Residue replacements in a minibinder against a Clostridium integrase core domain protein

The target is an integrase core domain protein from Clostridium.

Target sequence: MRISHTTIYRWLHKERFAQSASIHLRHEGRQHGERRGKLLGIRTLKQRGREIWRRERIGDWELDTIISSSKQSQAGILTMCDRKSRFCILVLLERCHSQSHVFRVLSSVVSSFPCHSFTADQGTEFRCYAKVENELGLPMYFCSPSSPWQKGSVENLNGLVREFFPKGTNFVDVSPKQVAHAMFLLNNRPRKCLNWLTPAEAIAAASF

Starting binder sequence: MEDVIFESSEEYWNLLDELFDAILDRAEAKYGRLGDIDEETHEMVISQSEARAEEEAAPYIASWRRQQ

In silico complex, binder last:
């Protein structure tokens, strides 16, 4: 039995998901445990299992951020792309380099969507990976900068997001509703790699 | 060689994805399925596949970078 396109649409537009798209207005500090001491060793992409490399399941998310021009503000968008369905989650962040804001978004996504793993650049996500593994129970894999096959889905997504928010955009001027609208349009765009299904249709079809 | 022209970002990334999948197919035929082999062999297969993909994709990567 598959989740219908209507059900995925309700997930995108439910108050819970809309609240996640505007996470900068909500803080869930009570749900976060205390940080532990030394960080665990970093998981590399070579350690990702077949299910992740072959895009065999829903719930393997690539993460990145799109930032304001370096002199304008710290605001930006956290971009997330599911490797199998290409389904995207876009969240406006007032401080896109804040580990606590990124962690709160990931906690919200885990409670709303299937999640098995995260793949990210080594930069900003380095500090939050211990919390993700300890508190959410999910592995976070880190890219090296040199390989395009490590997070190509989110790189493609970032290019598409720039059609809505061109380079030079200051994200303090962008509303959560504008981000939610872009996210809706992108998730309802047919993709050649999905045999012309939309990401919303692909994630619904795979729910069985 | 002349540059390959990509009409979109999605065309470029789809090409890279297909290339890597084909390389993984050959590696799995040789060394065994990623899910069934030991961890050390798994990491070696990924490393070799990435290296081979970079060699085969080099002109496409270079062309795309010049388009940007």

All structures and binding outcomes here are computed predictions, not laboratory measurements.

Trial 1. The predicted binding outcome for H42->F, compared with the starting sequence, is a loss. Binder H42 hydrogen-bonds to the backbone of target K46 and R48 and rests against G49. Phenylalanine keeps G49 and adds target R50 but cannot form those bonds, which may explain the loss in this background. The start remains the parent sequence, the best design so far.

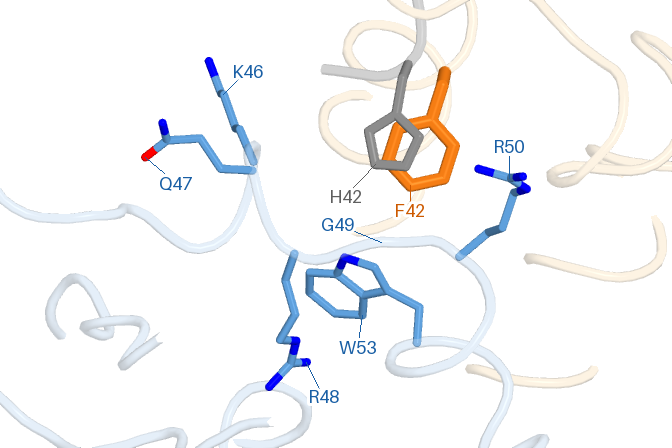
H42->F near target K46, R48, G49 and R50, with the old side chain gray, the new one orange and target residues blue. In every panel, a dashed line is a polar contact in that particular model; the text goes by what most predictions agree on, which may be fewer bonds.

Trial 2. With I61->S in place, the binder is predicted to fall far behind the parent sequence. Binder I61 only grazes target P148 and W149, yet the serine variant cannot be placed reliably. So light a contact does not explain so large a loss.

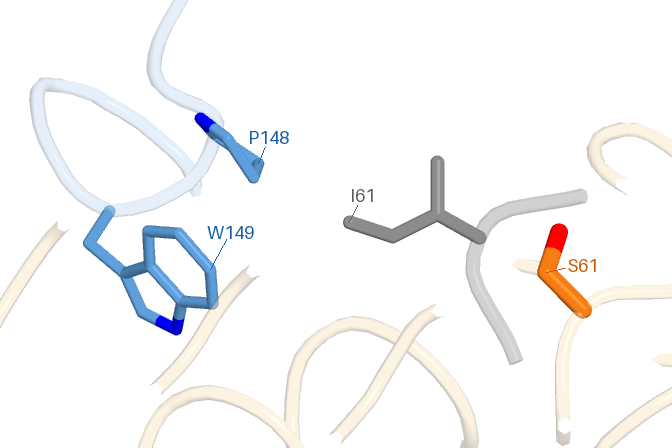
I61->S, overlaid on the parent's pose, beside target P148 and W149.

Trial 3. The computed verdict on E10->R + D17->I is strongly detrimental. Binder E10 forms a salt bridge with target R191, and binder D17 pairs with target R55 and R86. The variant has no dependable pose. Removing acids that face arginines is a likely cause, though the two replacements cannot be separated.

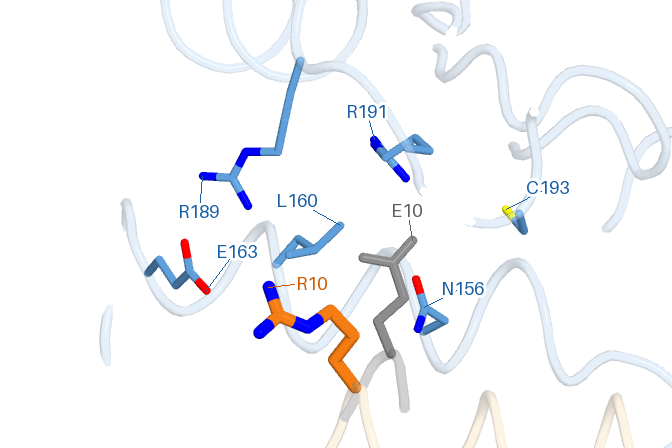
E10->R near target N156, R189 and R191.

Trial 4. Variant E43->R + E50->M shows a gain in predicted affinity. Binder R43 keeps the glutamate's contact with target K46 and extends to Q47, while position 50 trades a hydrogen bond to target S147 for packing against Q150. Either replacement could be responsible, and both enter the parent sequence.

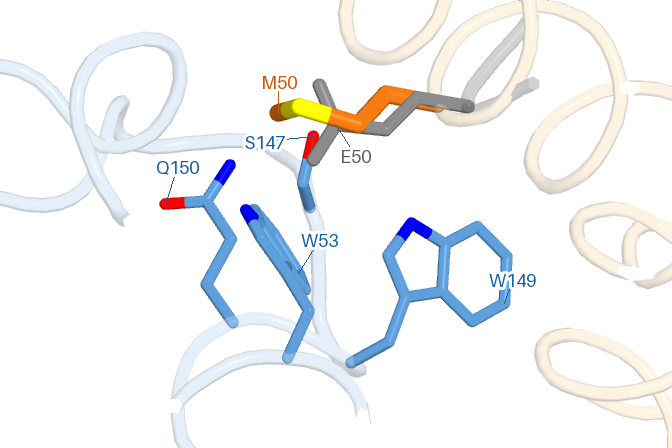
E50->M among target W53, S147, W149 and Q150.

Trial 5. When L34->I + A57->L is applied, binding is expected to weaken greatly. Binder I34 retains target R50 and adds W53, but L57 loses the alanine's contact with target W149. The pose shifts, and binder A53 also leaves that tryptophan. Leucine may be too bulky at 57, although neither replacement is tested alone.

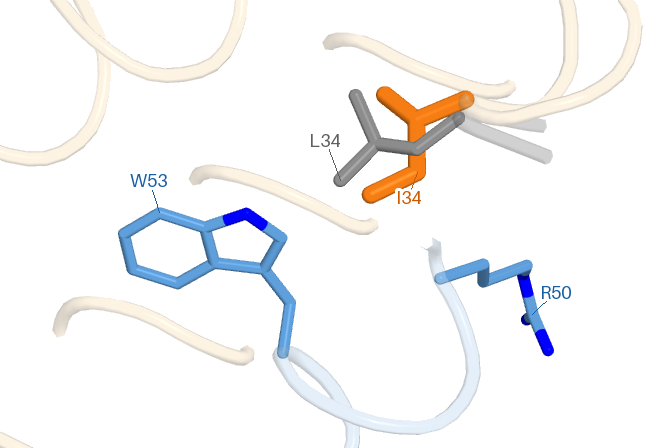
L34->I beside target R50 and W53, with the old binder overlaid on the new pose.

Trial 6. For the D25->Q variant, predicted binding deteriorates sharply. Binder D25 forms a salt bridge with target R54, and with neutral glutamine no trustworthy pose emerges. This suggests that the position needs negative charge, beyond mere polarity.

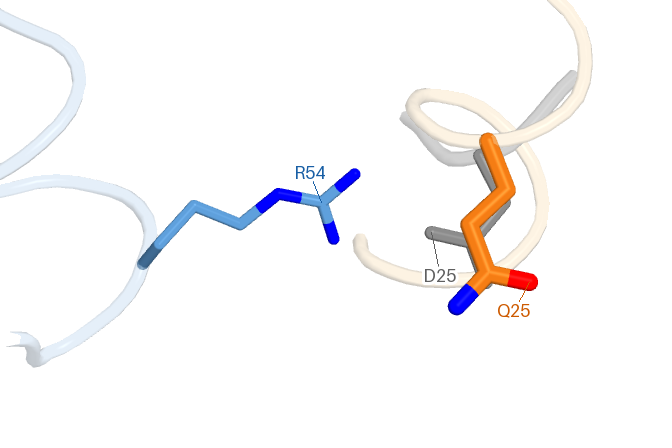
D25->Q, overlaid on the parent's pose, beside target R54.

Trial 7. Relative to the parent sequence, the modelled outcome for I46->A is a loss. Alanine still touches target K46 and W53, as isoleucine does, but presumably buries less surface. Binder H42 also loses its hydrogen bond to the target K46 backbone, and binder M50 parts from target Q150.

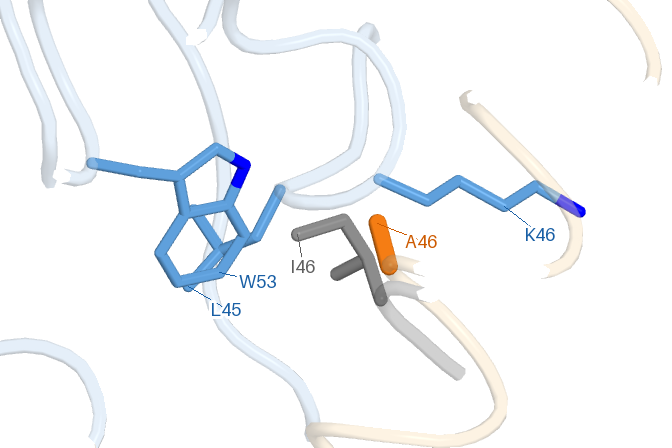
I46->A against target L45, K46 and W53.

Trial 8. With H42->F in place, the binder is predicted to outbind the parent sequence. The histidine's backbone hydrogen bonds again disappear, but now the ring reaches target W53 as well as G49 and R50. Binder L34 and I37 gain backbone hydrogen bonds to target R50, and binder N14 bonds to target N156, while binder D21 and E28 lose salt bridges. The parent differs from that of trial 1 only by R43 and M50, which may let the ring seat better. F42 is carried forward.

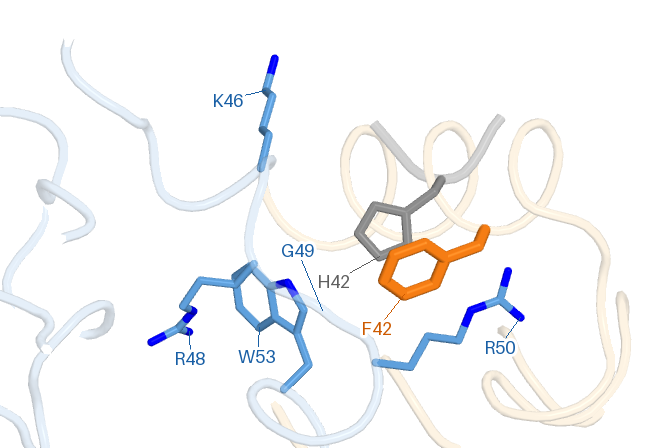
H42->F beside target G49, R50 and W53.

Trial 9. For I37->D + S47->Q, the computed verdict is severely detrimental. Binder Q47 lies closer against target K46 than serine does, but D37 loses the backbone hydrogen bond to target R50, and binder E39 loses its salt bridge to the same arginine. Disturbance of the binder's loop is a plausible cause, though the effects are not separated.

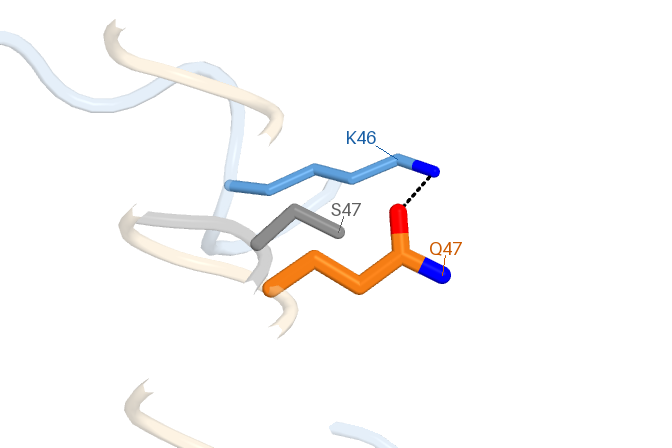
S47->Q beside target K46.

Trial 10. Variant S9->E shows essentially no change in predicted affinity. Binder S9 just brushes target G159, and glutamate finds no lasting partner, as would suit a position at the edge of the interface. The parent sequence keeps S9.

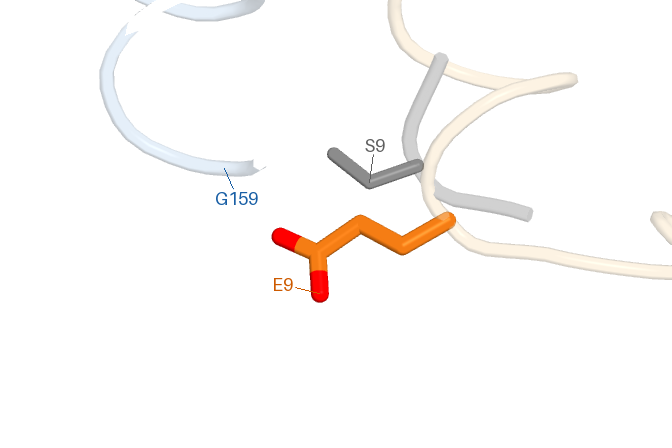
S9->E near target G159.

Trial 11. When M50->Q is applied, modelled binding weakens greatly. Binder M50 nestles against target K46, W53 and W149, whereas glutamine retains only the tryptophans. The side chains are similar in length, so the polar amide is probably a poor match for this largely nonpolar patch.

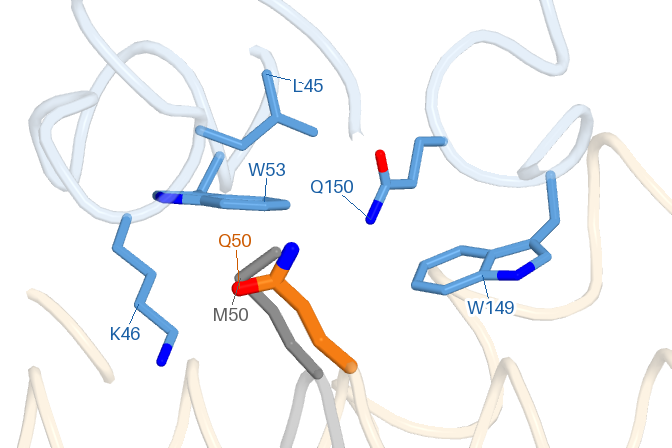
M50->Q among target K46, W53 and W149.

Trial 12. For the F42->Y variant, binding is expected to deteriorate steeply. Tyrosine hydrogen-bonds to the backbone of target R48 and R50 but gives up the phenylalanine's packing with R50 and W53. The bonds gained by binder N14, L34 and I37 in trial 8 also vanish. Satisfying the hydroxyl may draw the ring out of its seat.

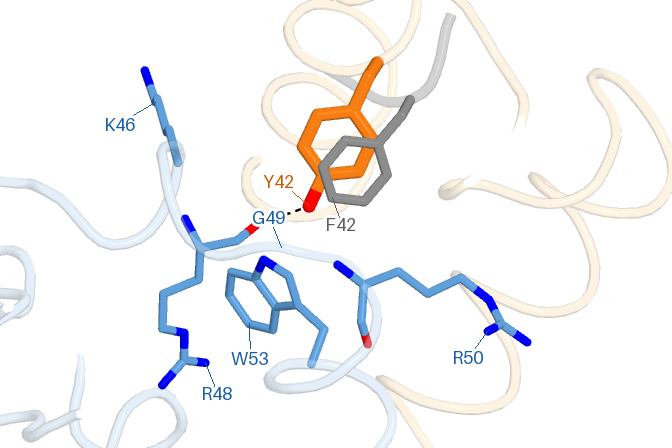
F42->Y beside target R48, G49, R50 and W53.

Trial 13. The predicted outcome for A53->Y, set against the parent sequence, is a large loss. Binder A53 touches target W149, while the tyrosine variant yields no reliable complex. Some feature of the phenol side chain seems poorly accommodated, but there are no contacts to show which.

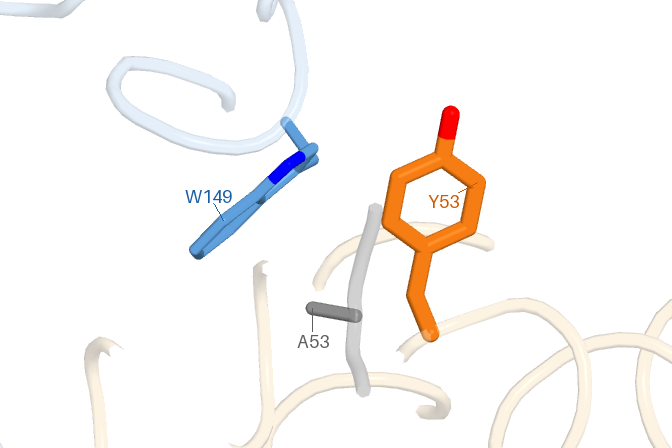
A53->Y, overlaid on the parent's pose, beside target W149.

Trial 14. With E10->K + E54->Q in place, the binder is predicted to underperform the parent sequence by a wide margin. In the parent, binder E10 pairs with target R189, while binder E54 hydrogen-bonds to target S147 and W149 and lies against the latter. The variant's placement is uncertain. As in trial 3, a positive charge at 10 may repel the target's arginines, but again a second replacement could share the blame.

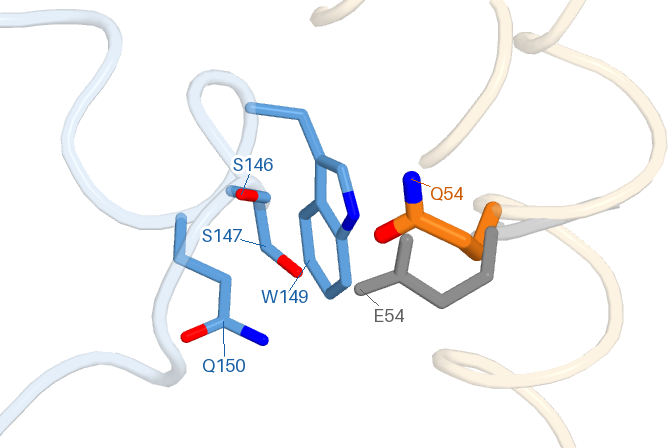
E54->Q, overlaid on the parent's pose, near target S147 and W149.

Trial 15. The modelled verdict on M50->E is strongly detrimental. Restoring the original glutamate keeps target W53 but loses K46 and W149, and binder E54 loses its hydrogen bonds to target S147 and W149. This isolates the value of methionine in the current parent and, with trial 11, suggests a need for a nonpolar side chain.

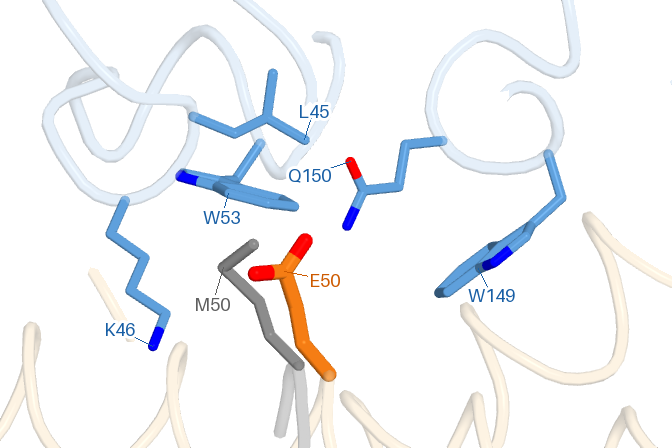
M50->E among target K46, W53 and W149.

Trial 16. Variant A53->F shows a gain in computed affinity. Like alanine, phenylalanine contacts target W149. Binder W13 and I61 now close on that tryptophan too, as binder F20 and M50 release it. An aromatic ring may cover the indole better than a methyl group, and the contrast with trial 13 points to tyrosine's hydroxyl, more than its bulk, as the obstacle. F53 joins the parent sequence.

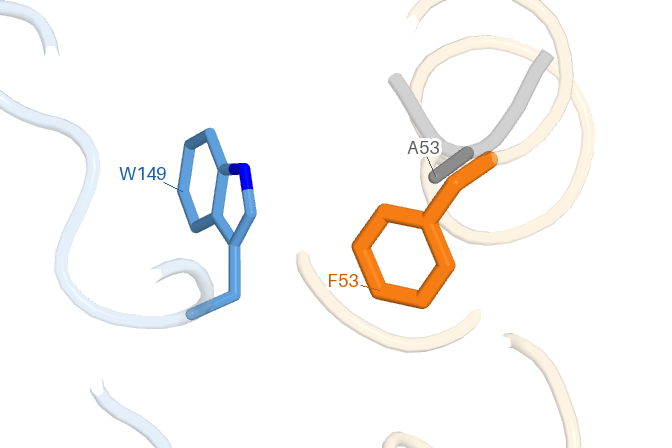
A53->F beside target W149.

Trial 17. When W13->H is applied, binding is predicted to weaken. Binder W13 spans target P148, W149, G152, E155 and N156, but histidine reaches only E155 and N156. Binder E10 also loses its salt bridge to target R191, and binder N14 its bond to target N156. The smaller, more polar ring probably leaves this surface underfilled.

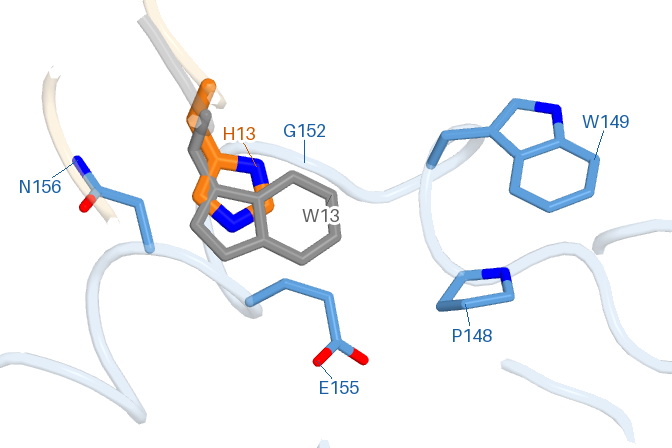
W13->H against target P148, W149, G152, E155 and N156.

Trial 18. For the L24->D + R43->I variant, computed binding deteriorates severely. Binder L24 lies along target R54, while binder R43 hydrogen-bonds to the backbone of target K46 and R48 and touches Q47. No credible pose is found for the variant. Aspartate lacks leucine's nonpolar surface and isoleucine's side chain cannot donate hydrogen bonds, so either replacement may contribute.

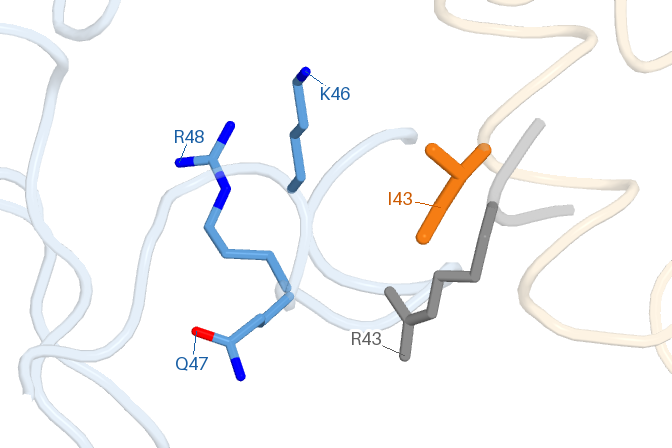
R43->I, overlaid on the parent's pose, beside target K46, Q47 and R48.

The best design carries H42->F + E43->R + E50->M + A53->F. It has a confidently modelled interface and is predicted to bind far better than the start.

Final sequence: MEDVIFESSEEYWNLLDELFDAILDRAEAKYGRLGDIDEETFRMVISQSMARFEEEAAPYIASWRRQQ

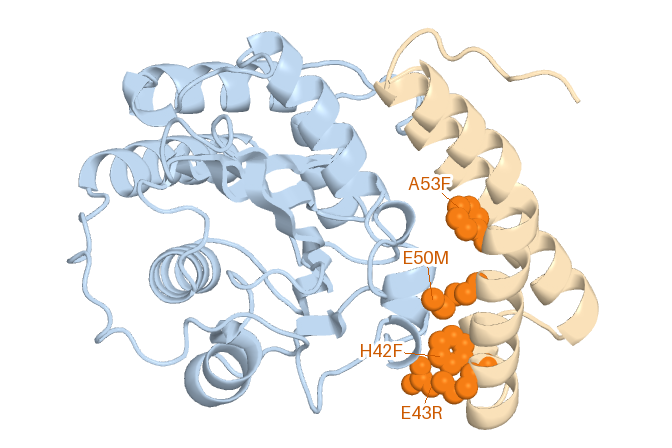
The final complex, with the target pale blue, the binder pale orange and side chains that differ from the start as orange spheres.

The predictions favor a binder that covers the target's tryptophans W53 and W149 with nonpolar side chains. Binder F42, I46 and M50 gather with F20 around target W53, though F42 helps only once the R43 and M50 pair is present. Binder F53 and W13 meet target W149, supported by I61 and a hydrogen bond from E54.

Around these patches, the predictions favor acids facing the target's arginines: binder E10 for R189 and R191, D17 for R55 and R86, E39 for R50, and D21, D25 and E28 for R54. Of these acids, only D25 is tested alone. The binder's loop backbone at L34 and I37 holds target R50, and binder R43 bonds to the target backbone at K46 and R48.

The predictions disfavor tyrosine at binder positions 42 and 53, glutamine or glutamate at 50, smaller side chains at 13, 46 and 61, and loss of the charge at 25. Positive charge at 10 also looks risky, although that evidence comes only from paired replacements.